Sequence variants of a minibinder against a phage head-tail joining protein

This site on the phage head-tail joining protein mixes greasy and charged chemistry. A lysine-rich helix with exposed aliphatic side chains lies beside strands bearing aromatic and polar groups, so a binder must cover hydrophobic surface without stranding charges away from water.

Target sequence: MIANKIKPKVKKVIDKFPTHVDIYRNSRNEFGEPAGEELICSVKGFYHEGNNMISAITKDKGEIKRNKQRFLMVIYDDETIKIKENDYFLLDNKKHRIKDLGNQNRLNIYFDMLLEEC

Starting 70-residue minibinder: SDPEMIETFRILLEGATGRPLMIRNVMLDYIAEVEDPEVRADYRRRLDRAMRVFEETGGDKDAIMAALRQ

Backbone model:
């Protein structure tokens, strides 16, 4: 399958421009109170930025706003499948929350995760 | 095969959220390993056409698929 030939090439891009992060998740006790953070996995990914497609529903003030989107691309594997929406990591002293996992291709090659800087 | 290439390239381009140029380079690297020079040239033409359509339409899925199938 062509997908099996593509996956190593995605890994090569990540290895050439690596960003290393530790992915965390907030835990809560039985009372809903913060109980600390859990390390989910440590990953190597490709951090990149791009332009957002502006939708009509964002025009409530009569002006069009563009948001620069930030992504972390990681290989699909037994570690990265543990990642969930709202997990977060620290990069350059800034917290990034994972808004969307981005596994749209369903070929199980990579996640291109949409980030929100907090 | 052509149908497998077309489907794989379509899915990769649909998933190229914010950086289609990086995904383009991955597909070019795959194409460079295709042994038959006529197939390699055909795949390159299809990819180049699909990328132009991607840029022109902002990632319209139907337009990209049509460009790959030409």
């Amino acid at each position: 399958m062509i997908a099996n030939k593509i996956k190593p090439k995605v890994k090569k891009v990540i290895d050439k421009f690596p960003t290393h992060v530790d992915i965390y998740r907030n835990s809560r006790n039985e009372f809903g109170e913060p109980a600390g953070e859990e390390l989910i996995c440590s990953v190597k990914g490709f951090y990149h930025e791009g332009n957002n497609m502006i939708s009509a529903i964002t025009k409530d003030k009569g002006e069009i706003k563009r948001n620069k989107q930030r992504f972390l691309m990681v290989i699909y594997d037994d570690e990265t499948i543990k990642i969930k929406e709202n997990d977060y990591f620290l990069l350059d002293n800034k917290k990034h929350r994972i808004k969307d996992l981005g596994n749209q291709n369903r070929l199980n090659i990579y996640f291109d995760m949409l980030l929100e800087e907090c | 095969s052509d149908p497998e290439m077309i489907e794989t390239f379509r899915i990769l381009l649909e998933g190229a959220t914010g950086r289609p140029l990086m995904i383009r380079n991955v597909m070019l690297d795959y194409i460079a390993e295709v042994e038959d020079p006529e197939v390699r040239a055909d795949y390159r033409r299809r990819l180049d056409r699909a990328m132009r359509v991607f840029e022109e339409t902002g990632g319209d899925k139907d337009a990209i698929m049509a460009a790959l199938r030409q």

All structures and outcomes here are computed, not measured, with each swap's effect inferred from a model's assessment of the predicted interface. Each candidate is built on and compared with the parent sequence, the best binder up to that point.

Pairing L12->I in the binder's first helix with D29->F in its second is predicted to impair binding. L12 originally touches target I6, and D29 forms salt bridges with target K9 and K12. The candidate cannot be placed reliably, but phenylalanine's lack of charge is a plausible cost.

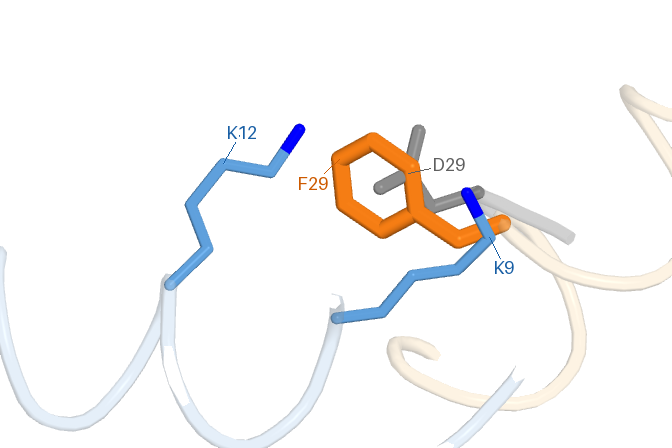
D29->F is overlaid on the parent's pose near target K9 and K12, with the old side chain gray, the new one orange and target residues blue. Each close-up shows one of several predicted models, with close polar atoms joined by dashes; only those that persist from model to model count as bonds in the text.

With E4->H and L12->A, both in the first helix, computed binding goes down. The parent's E4 contacts target M1 and hydrogen-bonds to the backbone of target I2. Alanine may be too short to reach target I6 as leucine does, though the new pose is uncertain.

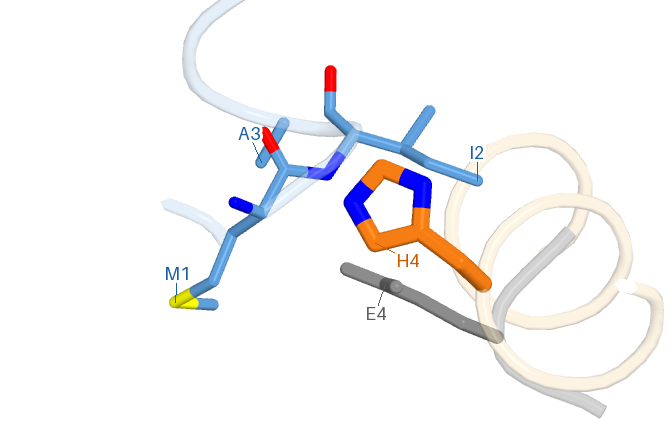
E4->H is overlaid on the parent's pose beside target M1, I2 and A3.

T17->N, in the loop connecting the first two helices, and P20->K, early in the second, come out ahead in the prediction. Asparagine keeps threonine's contact with target F71 and adds side-chain and backbone hydrogen bonds to target D112. Binder L21 also gains contact with target F46. Position 20 has no steady partner before or after, but could affect the helix itself, so credit cannot be divided. Both swaps carry forward.

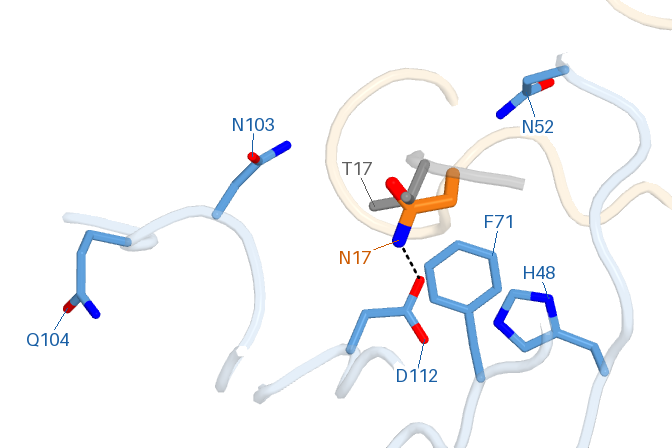
T17->N is shown among target residues including F71 and D112.

The second-helix swaps D29->K and E33->D send computed binding sharply down. Both original acids pair with target K9, and D29 also with target K12. No dependable pose emerges, but lysine probably repels these partners, while the shorter aspartate may reach less well.

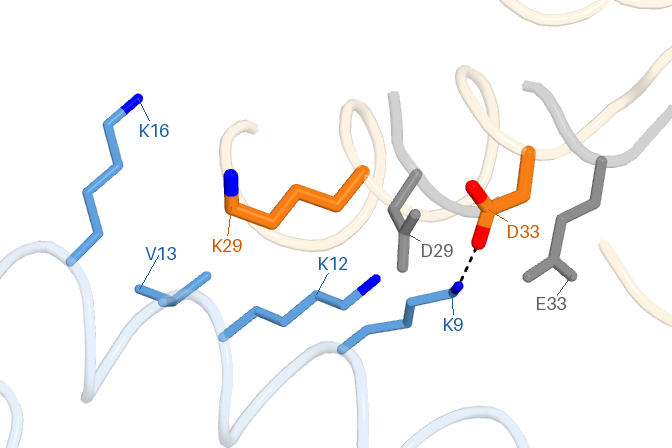
D29->K and E33->D appear with target K9, K12, V13 and K16.

A candidate carrying I11->F and E33->H is predicted to bind far worse. From the first helix, the parent's I11 nestles against target I2, I6 and L107. A ring may crowd that space, and mostly neutral histidine is a poor substitute in the salt bridge to target K9. Without a reliable pose, both explanations are tentative.

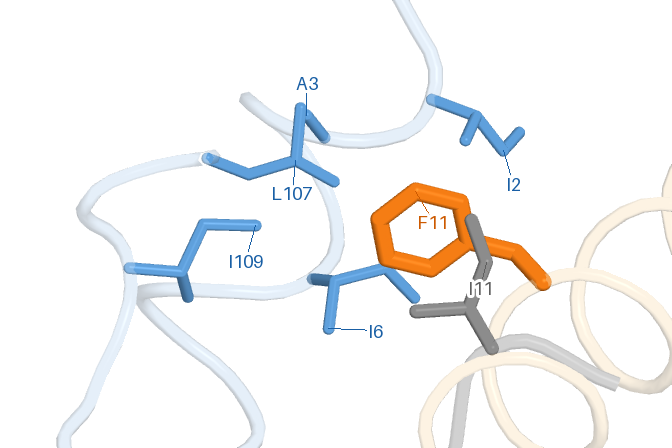
I11->F is shown with target I2, A3, I6, L107 and I109.

Combining N17->Y with Y30->Q is computed to be strongly unfavorable. Tyrosine at 17 only grazes target N51, N52 and D112, giving up the hydrogen bonds to target D112 and the packing against target F71. Glutamine at 30 still touches target K9 from the second helix, which makes the loop the likelier source of the loss.

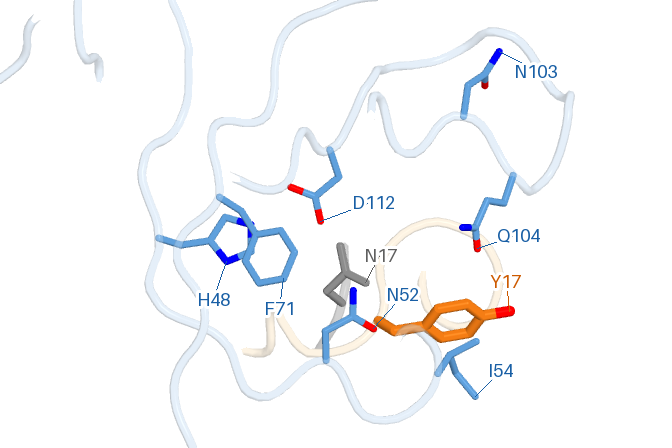
N17->Y appears among target residues including N52, F71 and D112.

Computed binding goes up with E14->H in the first helix and R19->N in the loop. Histidine merely brushes target Q104, where glutamate had no steady partner. Asparagine retains arginine's contact with target H48 and adds target F46, suggesting that a compact, neutral side chain suits this aromatic patch. Both swaps enter the parent sequence.

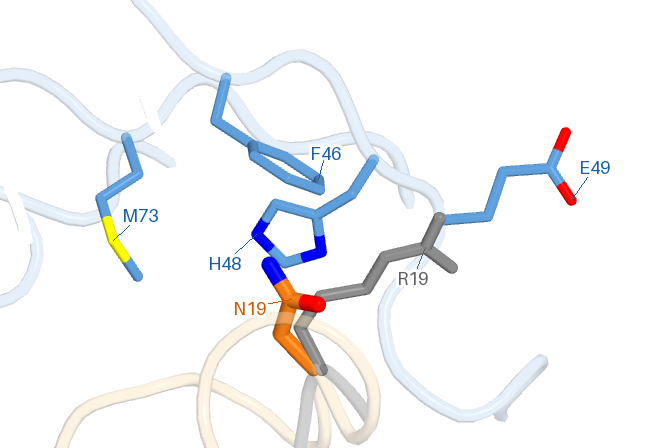
R19->N is shown beside target F46, H48, E49 and M73.

E4->K together with N17->R comes out behind in the prediction. Position 4 loses its contact with target I2 and its salt bridge to target K5, as charge reversal would suggest. Arginine keeps target F71 and finds a salt bridge to target D100, but hydrogen-bonds only to the backbone of target D112, no longer its side chain. The new ion pair apparently does not cover the losses.

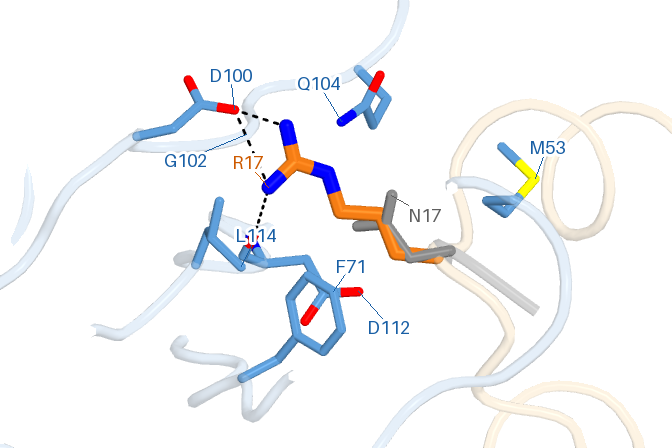
N17->R appears with target residues including F71, D100 and D112.

The reversion H14->E, made alongside M22->F in the second helix, is predicted to improve binding. Phenylalanine keeps methionine's contacts with target V10, V13, F46 and M73 and adds target Y110, plausibly filling the hydrophobic hollow between helix and strands more fully. E14 makes a backbone hydrogen bond to target N103, while binder G15 and A16 lose theirs to target Y110. The contributions are not separated, and both swaps are kept.

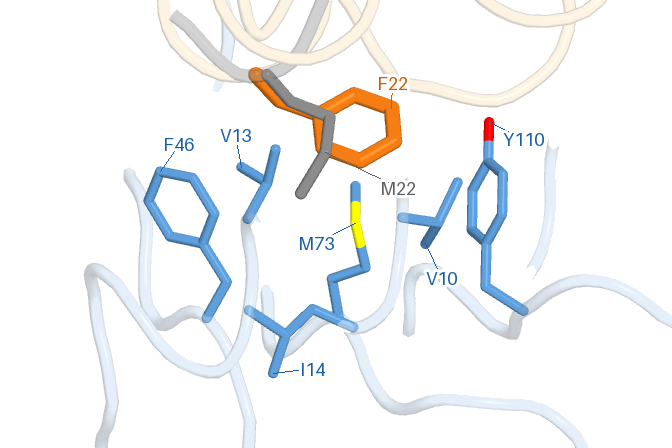
M22->F is shown amid target V10, V13, I14, F46, M73 and Y110.

N19->Y and N25->D leave the candidate far behind in the prediction. Tyrosine still lies against target F46 and H48 but drops the hydrogen bond to the latter. On the second helix, aspartate turns a hydrogen bond with target K16 into a salt bridge, yet loses target V13 and F17. Binder L21 and F22 also lose target F46, so disrupted packing may outweigh the added attraction.

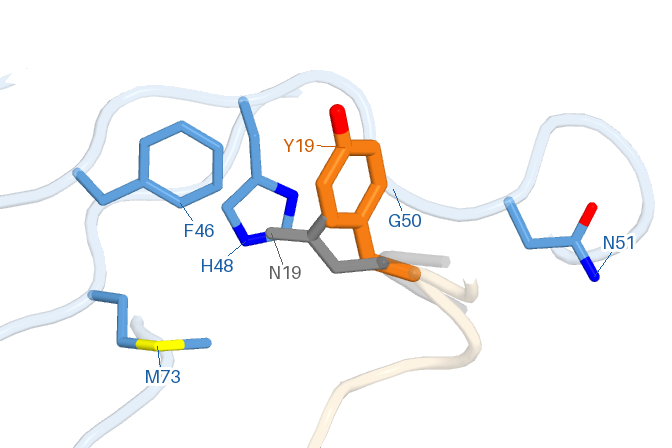
N19->Y appears with target F46, H48, G50, N51 and M73.

A large fall in computed binding follows G15->P and V26->L. In the parent, G15 ends the first helix close to target N103, Y110 and D112, and V26 rests against target K9, V10 and V13. Proline could distort the helix and leucine could overfill valine's space, but the pose is too uncertain to tell.

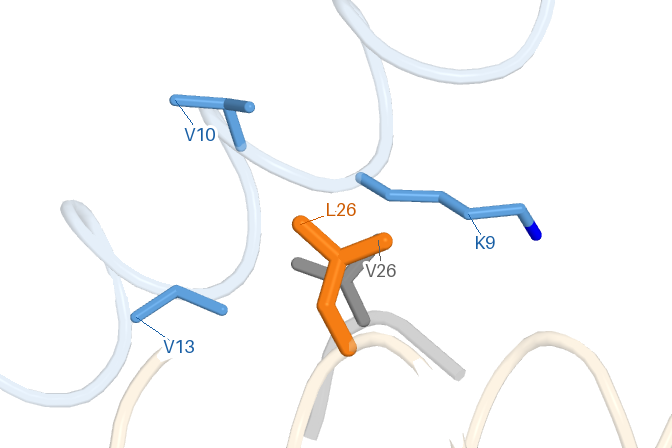
V26->L is shown against target K9, V10 and V13.

The adjacent loop swaps N17->F and G18->N are predicted to impair binding severely. Asparagine at 18 preserves glycine's backbone hydrogen bond with target N51 and takes over contact with target F71. Phenylalanine, however, loses the hydrogen bonds to target D112, and binder L21 and F22 shed aromatic contacts. New backbone bonds elsewhere seem insufficient compensation.

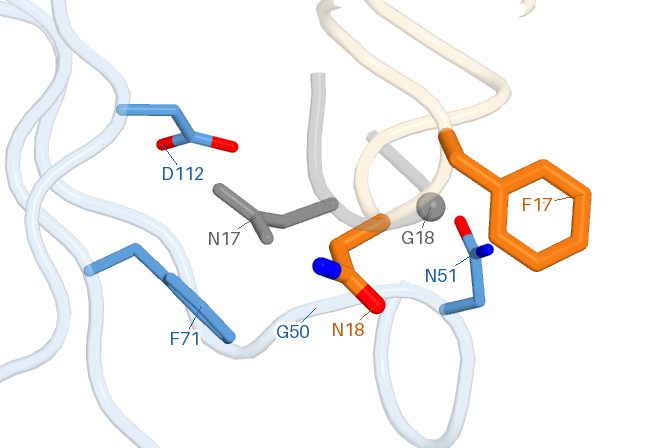
N17->F and G18->N appear with target G50, N51, F71 and D112.

With E7->R in the first helix and G58->N in a later loop, computed binding is essentially unchanged, and the parent sequence stands. Either residue at 7 touches target I2, perhaps through its aliphatic stem regardless of charge. At 58, a side-chain hydrogen bond to target N51 replaces a backbone one.

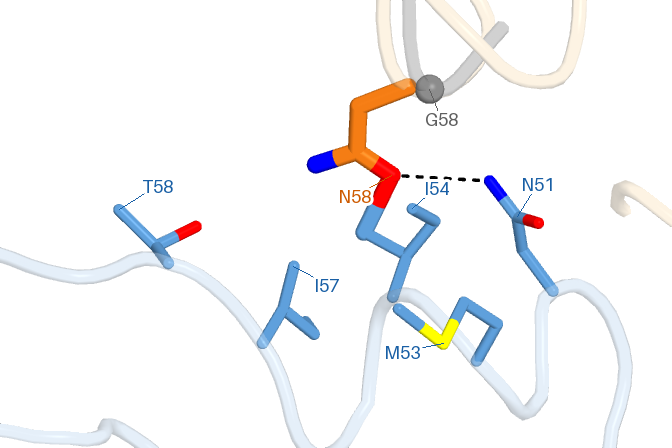
G58->N is shown near target residues including N51, M53 and I54.

The pair T8->V and E33->Q is computed to be unfavorable. Valine, on the first helix, adds target I2 to threonine's contact with target I6, while glutamine reduces the salt bridge with target K9 to a hydrogen bond. The missing charge may matter, though binder F22 and V26 also lose some packing.

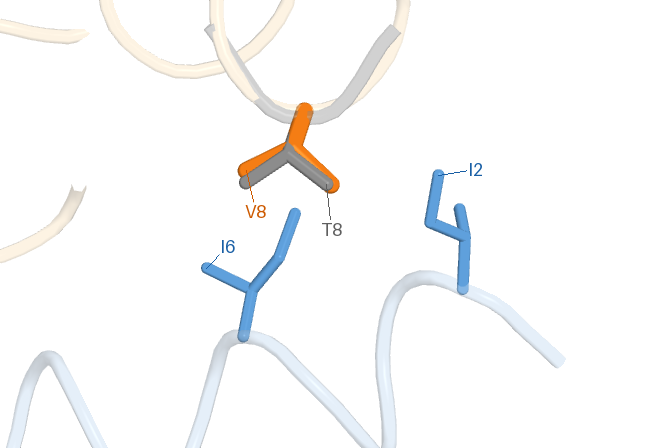
T8->V appears beside target I2 and I6.

G15->A with E33->L is predicted to bind much worse. Leucine cannot form the salt bridge to target K9, and even a methyl group may crowd glycine's close approach to target N103 and Y110. There is no trustworthy pose to distinguish these possibilities.

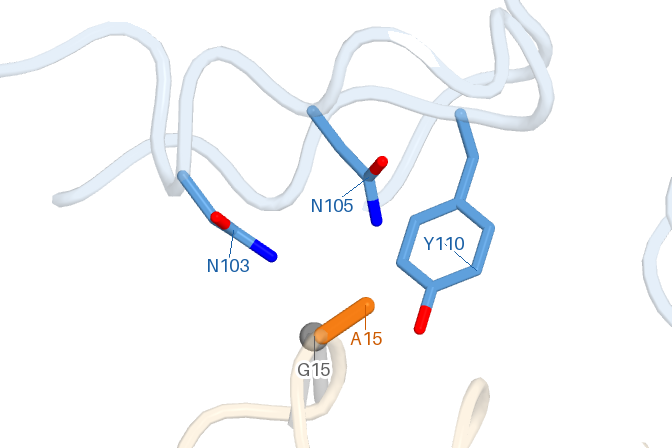
G15->A is shown near target N103, N105 and Y110.

Computed binding drops steeply with T8->I and the loop swap A16->K. Isoleucine, like valine, touches target I2 and I6. Alanine lies lightly against target H48, M73, Y110 and D112, whereas lysine instead makes a backbone hydrogen bond to target Q104. Binder N17 loses its bond to the backbone of target D112, and F22 loses target F46, suggesting that added bulk unsettles the fit.

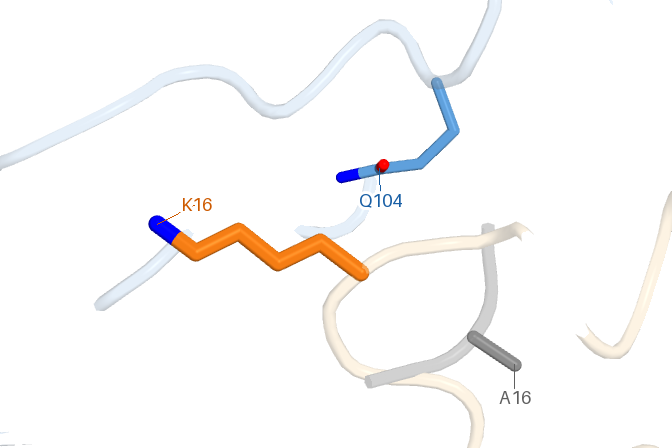
A16->K is shown near target Q104, with the old binder overlaid on the new pose.

The best design carries T17->N, R19->N, P20->K and M22->F. It is predicted to bind far better than the start, with a confidently modelled interface.

Final sequence: SDPEMIETFRILLEGANGNKLFIRNVMLDYIAEVEDPEVRADYRRRLDRAMRVFEETGGDKDAIMAALRQ

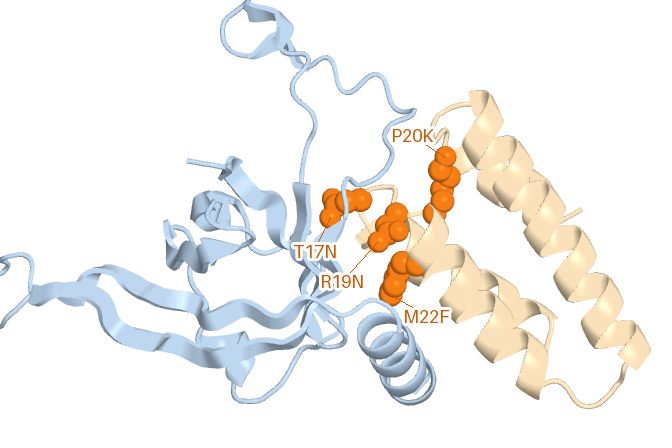
The final complex shows the target in pale blue and the binder in pale orange, with side chains that differ from the start as orange spheres.

The predictions favor a hydrophobic center, with binder F22 between the target's helix and strands, L21 and V26 alongside, and I11 against target I6 and L107. In the loop they favor compact amides: N17 bonding to target D112, and N19 meeting target F46 and H48. Acids at binder positions 4, 29 and 33 complement target K5, K9 and K12, while positions 7 and 58 appear more tolerant.

Because the swaps come in pairs, individual preferences remain inferences. Within that limit, the predictions argue against removing or reversing those acids, putting aromatic rings at binder positions 11, 17 or 19, and enlarging binder G15 or A16.